Our target is a plasmid stabilization protein from Pseudomonadaceae, or possibly one domain of it. The site is a largely helical surface bordered by a strand, with both nonpolar and charged side chains.

Here is the target: MTARAFQVRFSASARTGALDQMHHLAKSVSRREALAKMTSVVDEVASELRKSPLAHPIAAAGAEFGIARYREIAKSGYRAGYLIDEARREAVVLAIFRDGQDIRELLYRHLLIS

And here is our starting binder, an antibody Fv: VH: EVQLVQSGAEVKKPGSSVKVSCKASGGIFSDQTISWVRQAPGQGLEWMGAINLFFDATNYAQKFQGRVTITADESTSTAYMELSSLRSEDTAVYYCARSEIGQYYLAYWGQGTLVTVSS VL: NFMLTQPHSVSESPGKTVTISCTRSSGIIDGRLLQWYQQRPGSAPTTVIYEGNKRPSGVPDRFSGSIDSSSNSASLTISGLKTEDEADYYCQSYNELFDQKIFGGGTKLTVL

Folding the sequences together gives this model.
């Protein structure tokens, strides 16, 4: 660990999103398999964002609302939307969702509230 | 400051149960995994199971499946491990240990709780 | 689940270098999931290496870790041995498929 490592925080909506994705996946695979999959996704997102929070593209959904700081990371058929606070060295995960899922309403609520 | 503080030593009879507590401070409790690891006298470390607080999901080592129950109370930031049907072979120091999401190692350890099982 | 095999004991003189091995029985060893813990008598374990070769803050740089893919093993190397390094050392890995943490059997390091 170095002084330059970013902290990663999951918002309440990101946690709810991850749980929703797990429950959704459990409809087509076993609950154990769904849990293992979503645990892996969440862990990989956290690990990658601690190392390289700026290495991932600014997402089109953020641009639609004029939010240049919104980024997305893709892992294993899922994406995580996040913001970076460079001064605090923190990546805040706002959402976890399936590839192709439209999350514009969720982003709108988060950005207006924050 | 991250701390894990465990409940005190216990002496138990065979056939009974023990429940050890682990109070966590520092960090966001619901973003953690709390593992339980035991060590019999003169023996190595043995992982018993864990609770993933992000998903509110437990997973147990095969050896302990059916005898161990791991729970947590978010309002008190406390995890619990209960081991039932105790035998003399269960005499050990029981540790709780903590990982944050994305950490693959046990970053912080409690002080240990000695459980002695004797008739 | 796989097993992690360590030598039961190793010994070496102060100032010298010792290496402790950790061999994975099946599947390919993954340094990202490989840790080393030190346990002094009467104390809880502490992490000396994580993710194969990284040191937590406060761990001296004379502790190092490496992975050897050809032998499917990890190594903890301690150079400039001090008497305070006398402890038990455990490697640990993780089975992502079943969410299981796996410990090696442990190695007693004696500093003569």
């Amino acid at each position: 660990m170095t002084a330059r490592a970013f902290q990663v925080r999951f918002s309440a909506s990101a946690r709810t999103g991850a749980l929703d994705q797990m429950h959704h996946l459990a409809k087509s695979v076993s609950r154990r398999e769904a849990l293992a999959k979503m645990t892996s996704v969440v862990d990989e997102v956290a690990s990658e964002l601690r190392k390289s929070p700026l290495a991932h593209p600014i997402a089109a959904a953020g641009a639609e609302f004029g939010i240049a700081r919104y980024r997305e990371i893709a892992k294993s058929g899922y994406r995580a939307g996040y913001l970076i606070d460079e001064a605090r060295r923190e990546a805040v995960v706002l959402a976890i969702f399936r590839d192709g899922q439209d999350i514009r309403e969720l982003l709108y609520r988060h950005l207006l509230i924050s | 400051e991250v701390q894990l503080v465990q409940s005190g030593a216990e002496v138990k009879k065979p056939g009974s149960s023990v429940k050890v507590s682990c109070k966590a401070s520092g960090g966001i409790f619901s973003d953690q995994t709390i593992s339980w690891v035991r060590q019999a006298p003169g023996q190595g470390l043995e992982w018993m199971g864990a609770i993933n607080l992000f998903f509110d999901a437990t997973n147990y080592a095969q050896k302990f499946q059916g005898r161990v129950t791991i729970t947590a109370d978010e309002s008190t930031s406390t995890a619990y491990m209960e081991l039932s049907s105790l035998r003399s072979e269960d005499t050990a120091v029981y540790y709780c240990a903590r990982s944050e999401i994305g950490q693959y190692y046990l970053a912080y350890w409690g002080q240990g709780t000695l459980v002695t099982v004797s008739s | 689940n796989f097993m992690l095999t360590q030598p039961h004991s190793v010994s070496e003189s102060p100032g010298k270098t010792v290496t402790i091995s950790c061999t994975r029985s099946s599947g390919i060893i993954d340094g990202r999931l490989l840790q080393w813990y030190q346990q002094r008598p009467g104390s809880a374990p502490t992490t000396v290496i994580y993710e194969g070769n990284k040191r937590p803050s406060g761990v001296p740089d004379r502790f190092s870790g490496s992975i050897d893919s050809s032998s499917n093993s990890a190594s903890l190397t301690i150079s400039g041995l001090k008497t305070e390094d006398e402890a038990d050392y455990y490697c640990q890995s993780y089975n992502e498929l079943f969410d299981q943490k796996i410990f090696g059997g442990g190695t007693k390091l004696t500093v003569l």

The structures and outcomes you will see are all computed, and none comes from a binding experiment. Residues are numbered sequentially along each chain, without an antibody numbering scheme.

At the start, the heavy-chain CDR-H1 loop lies by target R9 and R15. CDR-H2 reaches across the helical stretches that carry target A18 and V42, and CDR-H3 sits near target D43 and R50. Each candidate makes one substitution in the best design so far, which I call the parent.

We begin with heavy-chain Y105F, and the prediction is that binding holds. This CDR-H3 tyrosine has no stable contact with the target, and neither does the phenylalanine that replaces it. The only difference is a hydroxyl, which the interface apparently does not use. We keep the starting design as the parent.

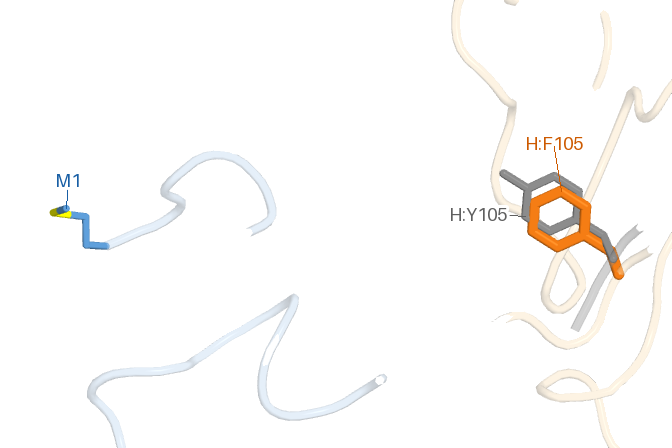
Heavy-chain Y105F is shown with target M1, with the old side chain in gray, the new one in orange and the target in blue. Throughout, dashed lines are the polar contacts of just the one model drawn; some don't hold up in repeat predictions, and the text doesn't count them.

If heavy-chain F54E is tested, it should come out far behind the parent. This CDR-H2 phenylalanine rests against target F10, R15, A18 and V42, and with glutamate there is no reliable predicted complex. You might expect a carboxylate to pair with the arginine, but the other neighbors are nonpolar, and losing the ring's fit probably costs much more than a salt bridge could repay.

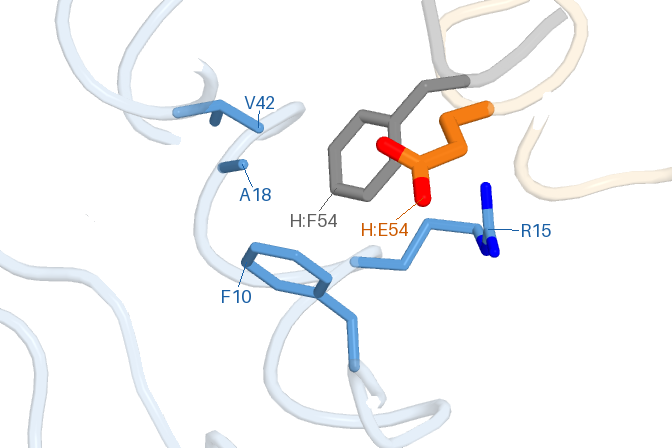
Heavy-chain F54E is overlaid on the parent's pose, with target F10, R15, A18 and V42.

For binding to the target, heavy-chain F55Y is predicted to be strongly detrimental. This second CDR-H2 phenylalanine nestles among target A18, L19, L35, M38, T39 and V42, whereas the tyrosine variant cannot be placed with confidence. A buried hydroxyl needs room and a hydrogen-bond partner, and this mostly hydrophobic patch may offer neither.

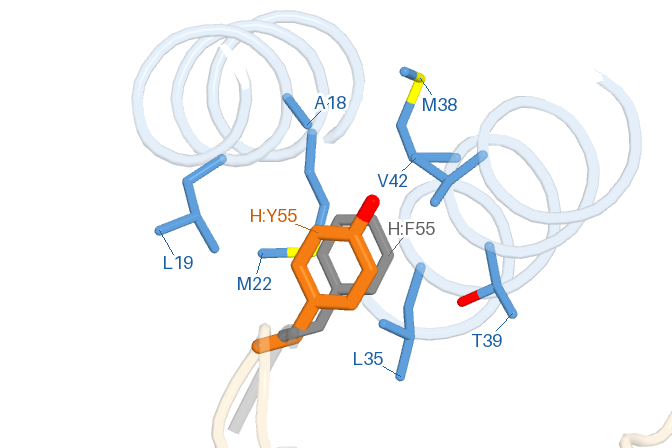
Heavy-chain F55Y is overlaid on the parent's pose, with target A18, L19, M22, L35, M38, T39 and V42.

For heavy-chain F54W, the affinity forecast is a steep decline from the parent. Tryptophan is still aromatic, yet the packing against target F10, R15, A18 and V42 gives way to an uncertain arrangement. I infer that shape matters along with hydrophobicity, and that the larger indole fits poorly in the space a phenyl ring occupies.

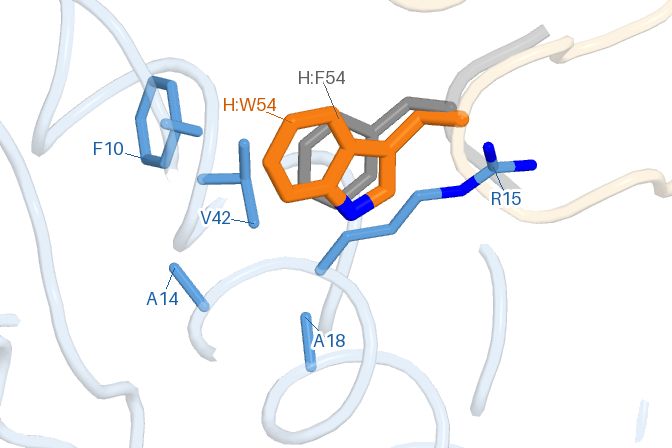
Heavy-chain F54W appears with target F10, A14, R15, A18 and V42.

Versus the parent, the light-chain P56A variant is predicted to be about as good a binder. This position is in CDR-L2, and neither proline nor alanine keeps any consistent contact with the target. Removing a proline can loosen a backbone, but any such effect seems unimportant here. Our parent is still the starting design.

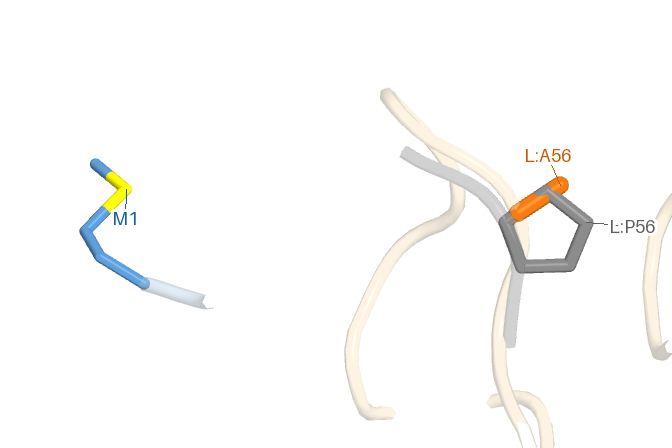
Light-chain P56A appears with target M1.

Now it is heavy-chain I28T that we consider, and predicted binding improves. The CDR-H1 isoleucine leans on target R9, in the strand, while threonine only grazes it. Nearby, heavy-chain D31 gains packing against target F10. A smaller, more polar residue may be more comfortable beside the arginine and let the loop settle against the strand. This candidate becomes the parent.

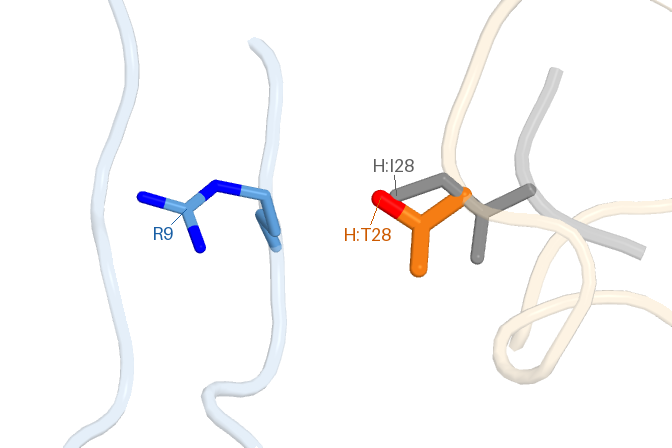
Heavy-chain I28T is drawn beside target R9.

Put heavy-chain I101K to the test, and we expect it to fall far behind the parent. This CDR-H3 isoleucine touches target F10, V42, D43 and A46, and its backbone hydrogen-bonds to target R50. With lysine, no dependable binding mode emerges. Despite the nearby aspartate, a positive charge is probably unwelcome against nonpolar side chains and close to an arginine.

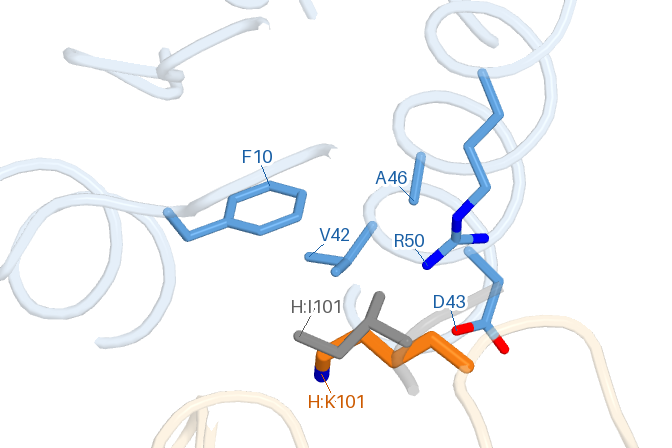
Heavy-chain I101K appears with target F10, V42, D43, A46 and R50.

For binding, heavy-chain F55Y on this newer parent is computed to be highly detrimental. The phenylalanine still lies among target A18, L19, L35, M38, T39 and V42, and tyrosine again leaves the complex unresolved. The threonine in CDR-H1 evidently does nothing to help this patch accommodate a hydroxyl.

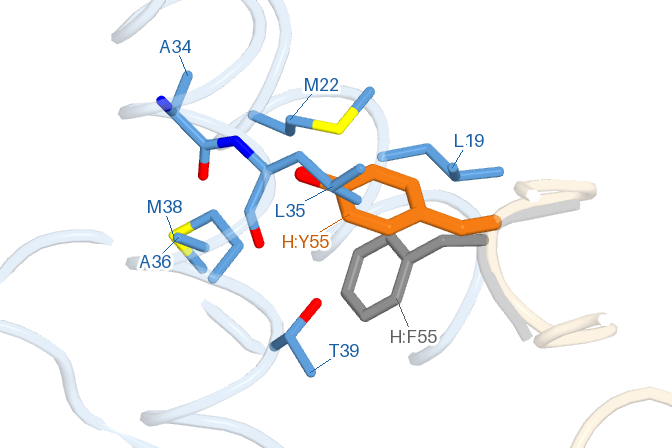
Heavy-chain F55Y is overlaid on the parent's pose, with target L19, M22, A34, L35, A36, M38 and T39.

With heavy-chain Q32A, modelled affinity shows an improvement over the parent. Neither glutamine nor alanine at this CDR-H1 position holds a contact with the target, and elsewhere heavy-chain I101 loses its packing against target A46. So the contacts do not explain the gain. We carry the alanine forward, together with heavy-chain I28T.

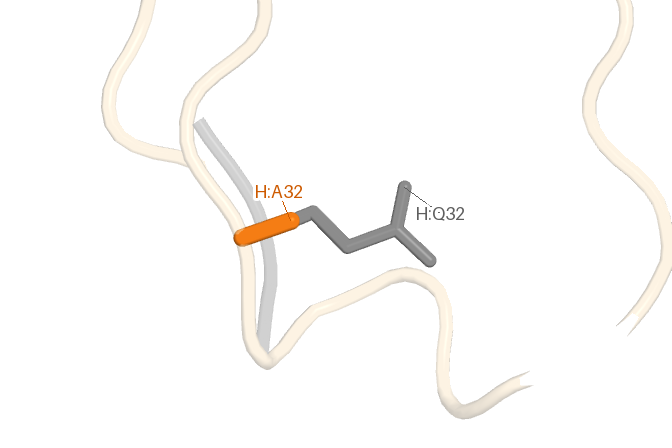
Heavy-chain Q32A is shown with no target residue close enough to draw.

Against this parent, the heavy-chain F54S variant is expected to be much the weaker binder. The phenylalanine contacts target F10, R15, A18 and V42, and here its backbone also hydrogen-bonds to that arginine. The serine variant has no trustworthy placement. Serine could in principle make the same backbone bond, so the missing ring is the likelier cause.

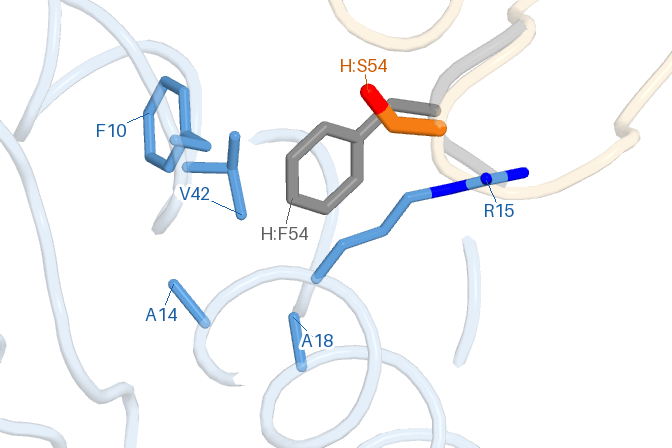
Heavy-chain F54S is overlaid on the parent's pose, with target F10, A14, R15, A18 and V42.

We turn to heavy-chain G102F, where predicted binding worsens sharply. This CDR-H3 glycine makes a backbone hydrogen bond to target D43, and with phenylalanine the docking becomes uncertain. Glycine lets a backbone approach closely and bend in ways other residues resist, and a bulky ring could interfere with either.

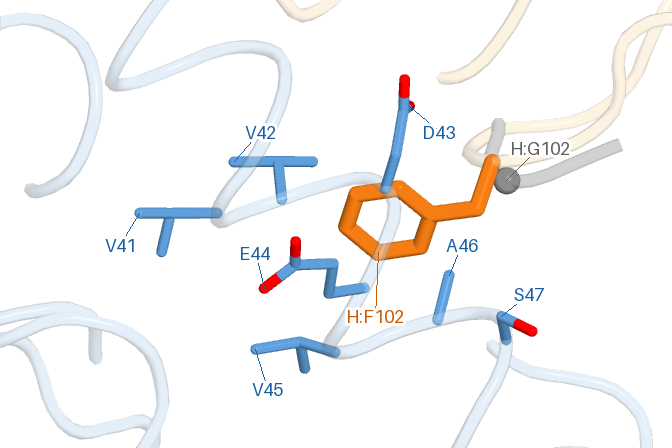
Heavy-chain G102F is overlaid on the parent's pose, with target V41 through S47.

If heavy-chain F54Q is tested, it should finish well behind the parent. Where phenylalanine has its packing against target F10, R15, A18 and V42 and its backbone bond to the arginine, glutamine yields no convincing complex. Glutamine resembles glutamate without the charge, so charge alone is unlikely to explain the earlier loss. What all these replacements lack is the phenyl ring's particular nonpolar shape.

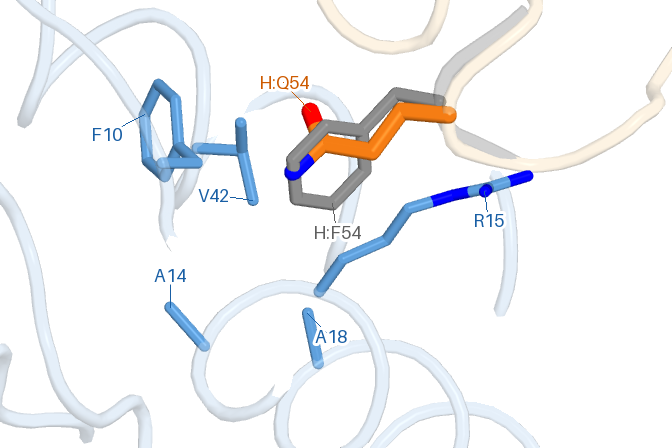
Heavy-chain F54Q is overlaid on the parent's pose, with target F10, A14, R15, A18 and V42.

For binding to the target, heavy-chain Y104E is predicted to be roughly neutral. In this parent the CDR-H3 tyrosine only brushes target D43, and glutamate makes no lasting contact. You might worry about putting one acid near another, but the new side chain presumably has room to stay clear. The parent keeps its tyrosine.

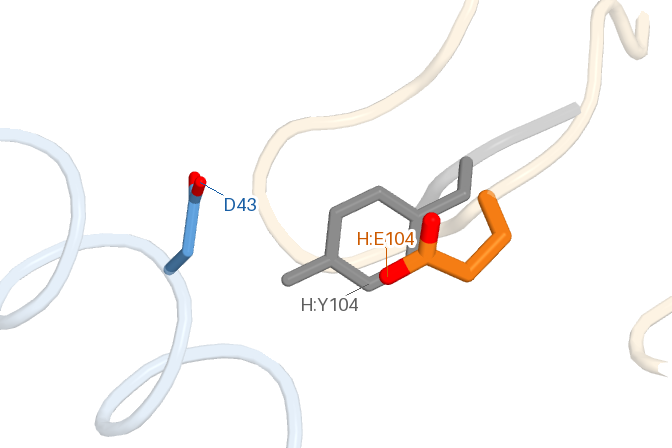
Heavy-chain Y104E is drawn with target D43.

For heavy-chain F55Y, now on the heavy-chain I28T+Q32A parent, computed affinity shows a large decline. The phenylalanine here touches target M22 as well as A18, L19, L35, M38, T39 and V42, and the tyrosine variant finds no secure position. Seeing this on three different parents suggests that the difficulty is local to the added hydroxyl.

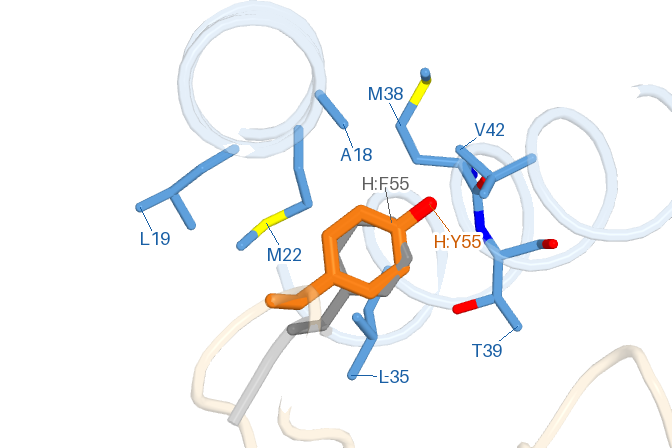
Heavy-chain F55Y appears with target A18, L19, M22, L35, M38, T39 and V42.

Versus the parent, the heavy-chain D31N variant is predicted to be the stronger binder. This CDR-H1 aspartate forms a salt bridge with target R15 in the starting design, but not in the current parent. Here it lies against target F10 and hydrogen-bonds to that residue's backbone. Asparagine keeps both interactions, and heavy-chain I101 regains its contact with target A46. With no salt bridge to lose, a neutral amide may be cheaper to take out of water. This candidate becomes the parent.

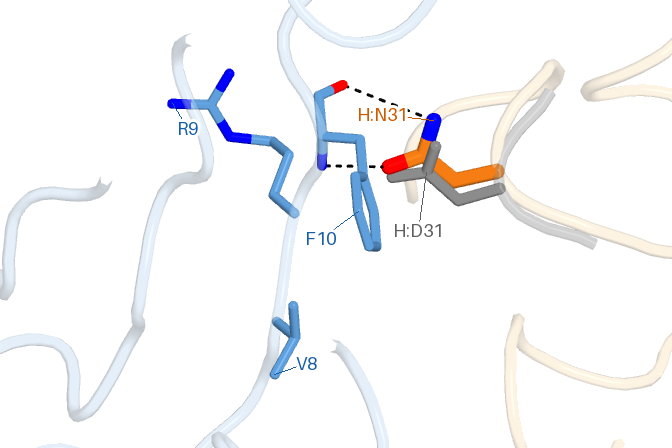
Heavy-chain D31N appears with target V8, R9 and F10.

Now it is heavy-chain G102L that we consider, and modelled binding worsens greatly. Glycine's backbone bond to target D43 is present in the parent, while the leucine variant has no well-defined fit. Since leucine fares like phenylalanine, the trouble probably lies in added bulk or lost backbone freedom. The glycine stays.

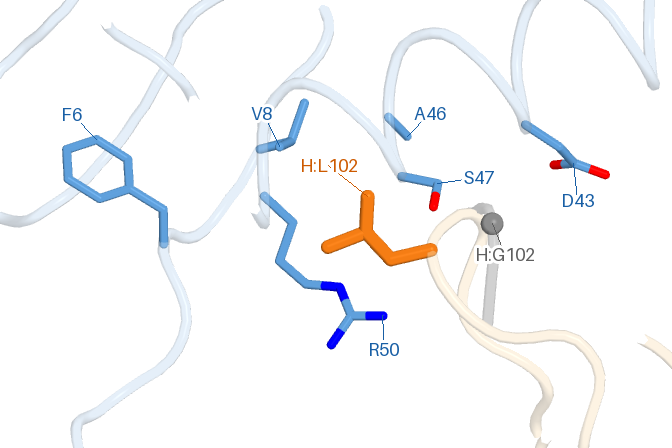
Heavy-chain G102L appears with target F6, V8, D43, A46, S47 and R50.

The best design of the series is therefore heavy-chain I28T+Q32A+D31N, with the light-chain sequence unchanged. It is predicted to bind far better than the start, and its interface is modelled with confidence.

Here is its sequence: VH: EVQLVQSGAEVKKPGSSVKVSCKASGGTFSNATISWVRQAPGQGLEWMGAINLFFDATNYAQKFQGRVTITADESTSTAYMELSSLRSEDTAVYYCARSEIGQYYLAYWGQGTLVTVSS VL: NFMLTQPHSVSESPGKTVTISCTRSSGIIDGRLLQWYQQRPGSAPTTVIYEGNKRPSGVPDRFSGSIDSSSNSASLTISGLKTEDEADYYCQSYNELFDQKIFGGGTKLTVL

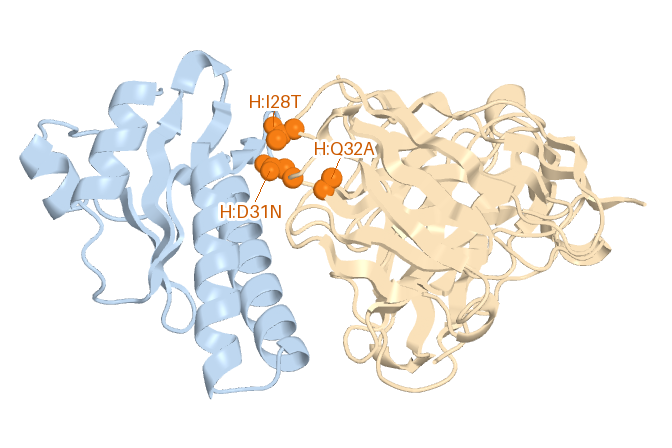
The whole final complex is shown with the target in pale blue, the binder in pale orange and the side chains of heavy-chain I28T+Q32A+D31N as orange spheres.

So what does this target want from a binder? The predictions favor a closely fitted hydrophobic center. That means phenylalanine at heavy-chain 54, against target F10, R15, A18 and V42, and another at heavy-chain 55, against target A18, M22, L35, M38, T39 and V42. In CDR-H3, they favor the nonpolar heavy-chain I101 and the compact heavy-chain G102, whose backbones hydrogen-bond to target R50 and D43 respectively.

Around that center, the predictions favor modest, uncharged side chains in CDR-H1: threonine at heavy-chain 28, alanine at 32, and asparagine at 31 to meet the backbone of target F10. In the final model, target R15 is also held by the backbones of heavy-chain L53 and F54 and by a salt bridge from heavy-chain framework residue E74, though no candidate isolates those bonds. Heavy-chain 104 and 105 and light-chain 56 each tolerate the one substitution tried, without gain.

The predictions argue against making heavy-chain 54 larger, smaller or polar, adding a hydroxyl at heavy-chain 55, placing a positive charge at heavy-chain 101, or adding bulk at heavy-chain 102. They favor preserving that center and making adjustments along its CDR-H1 edge.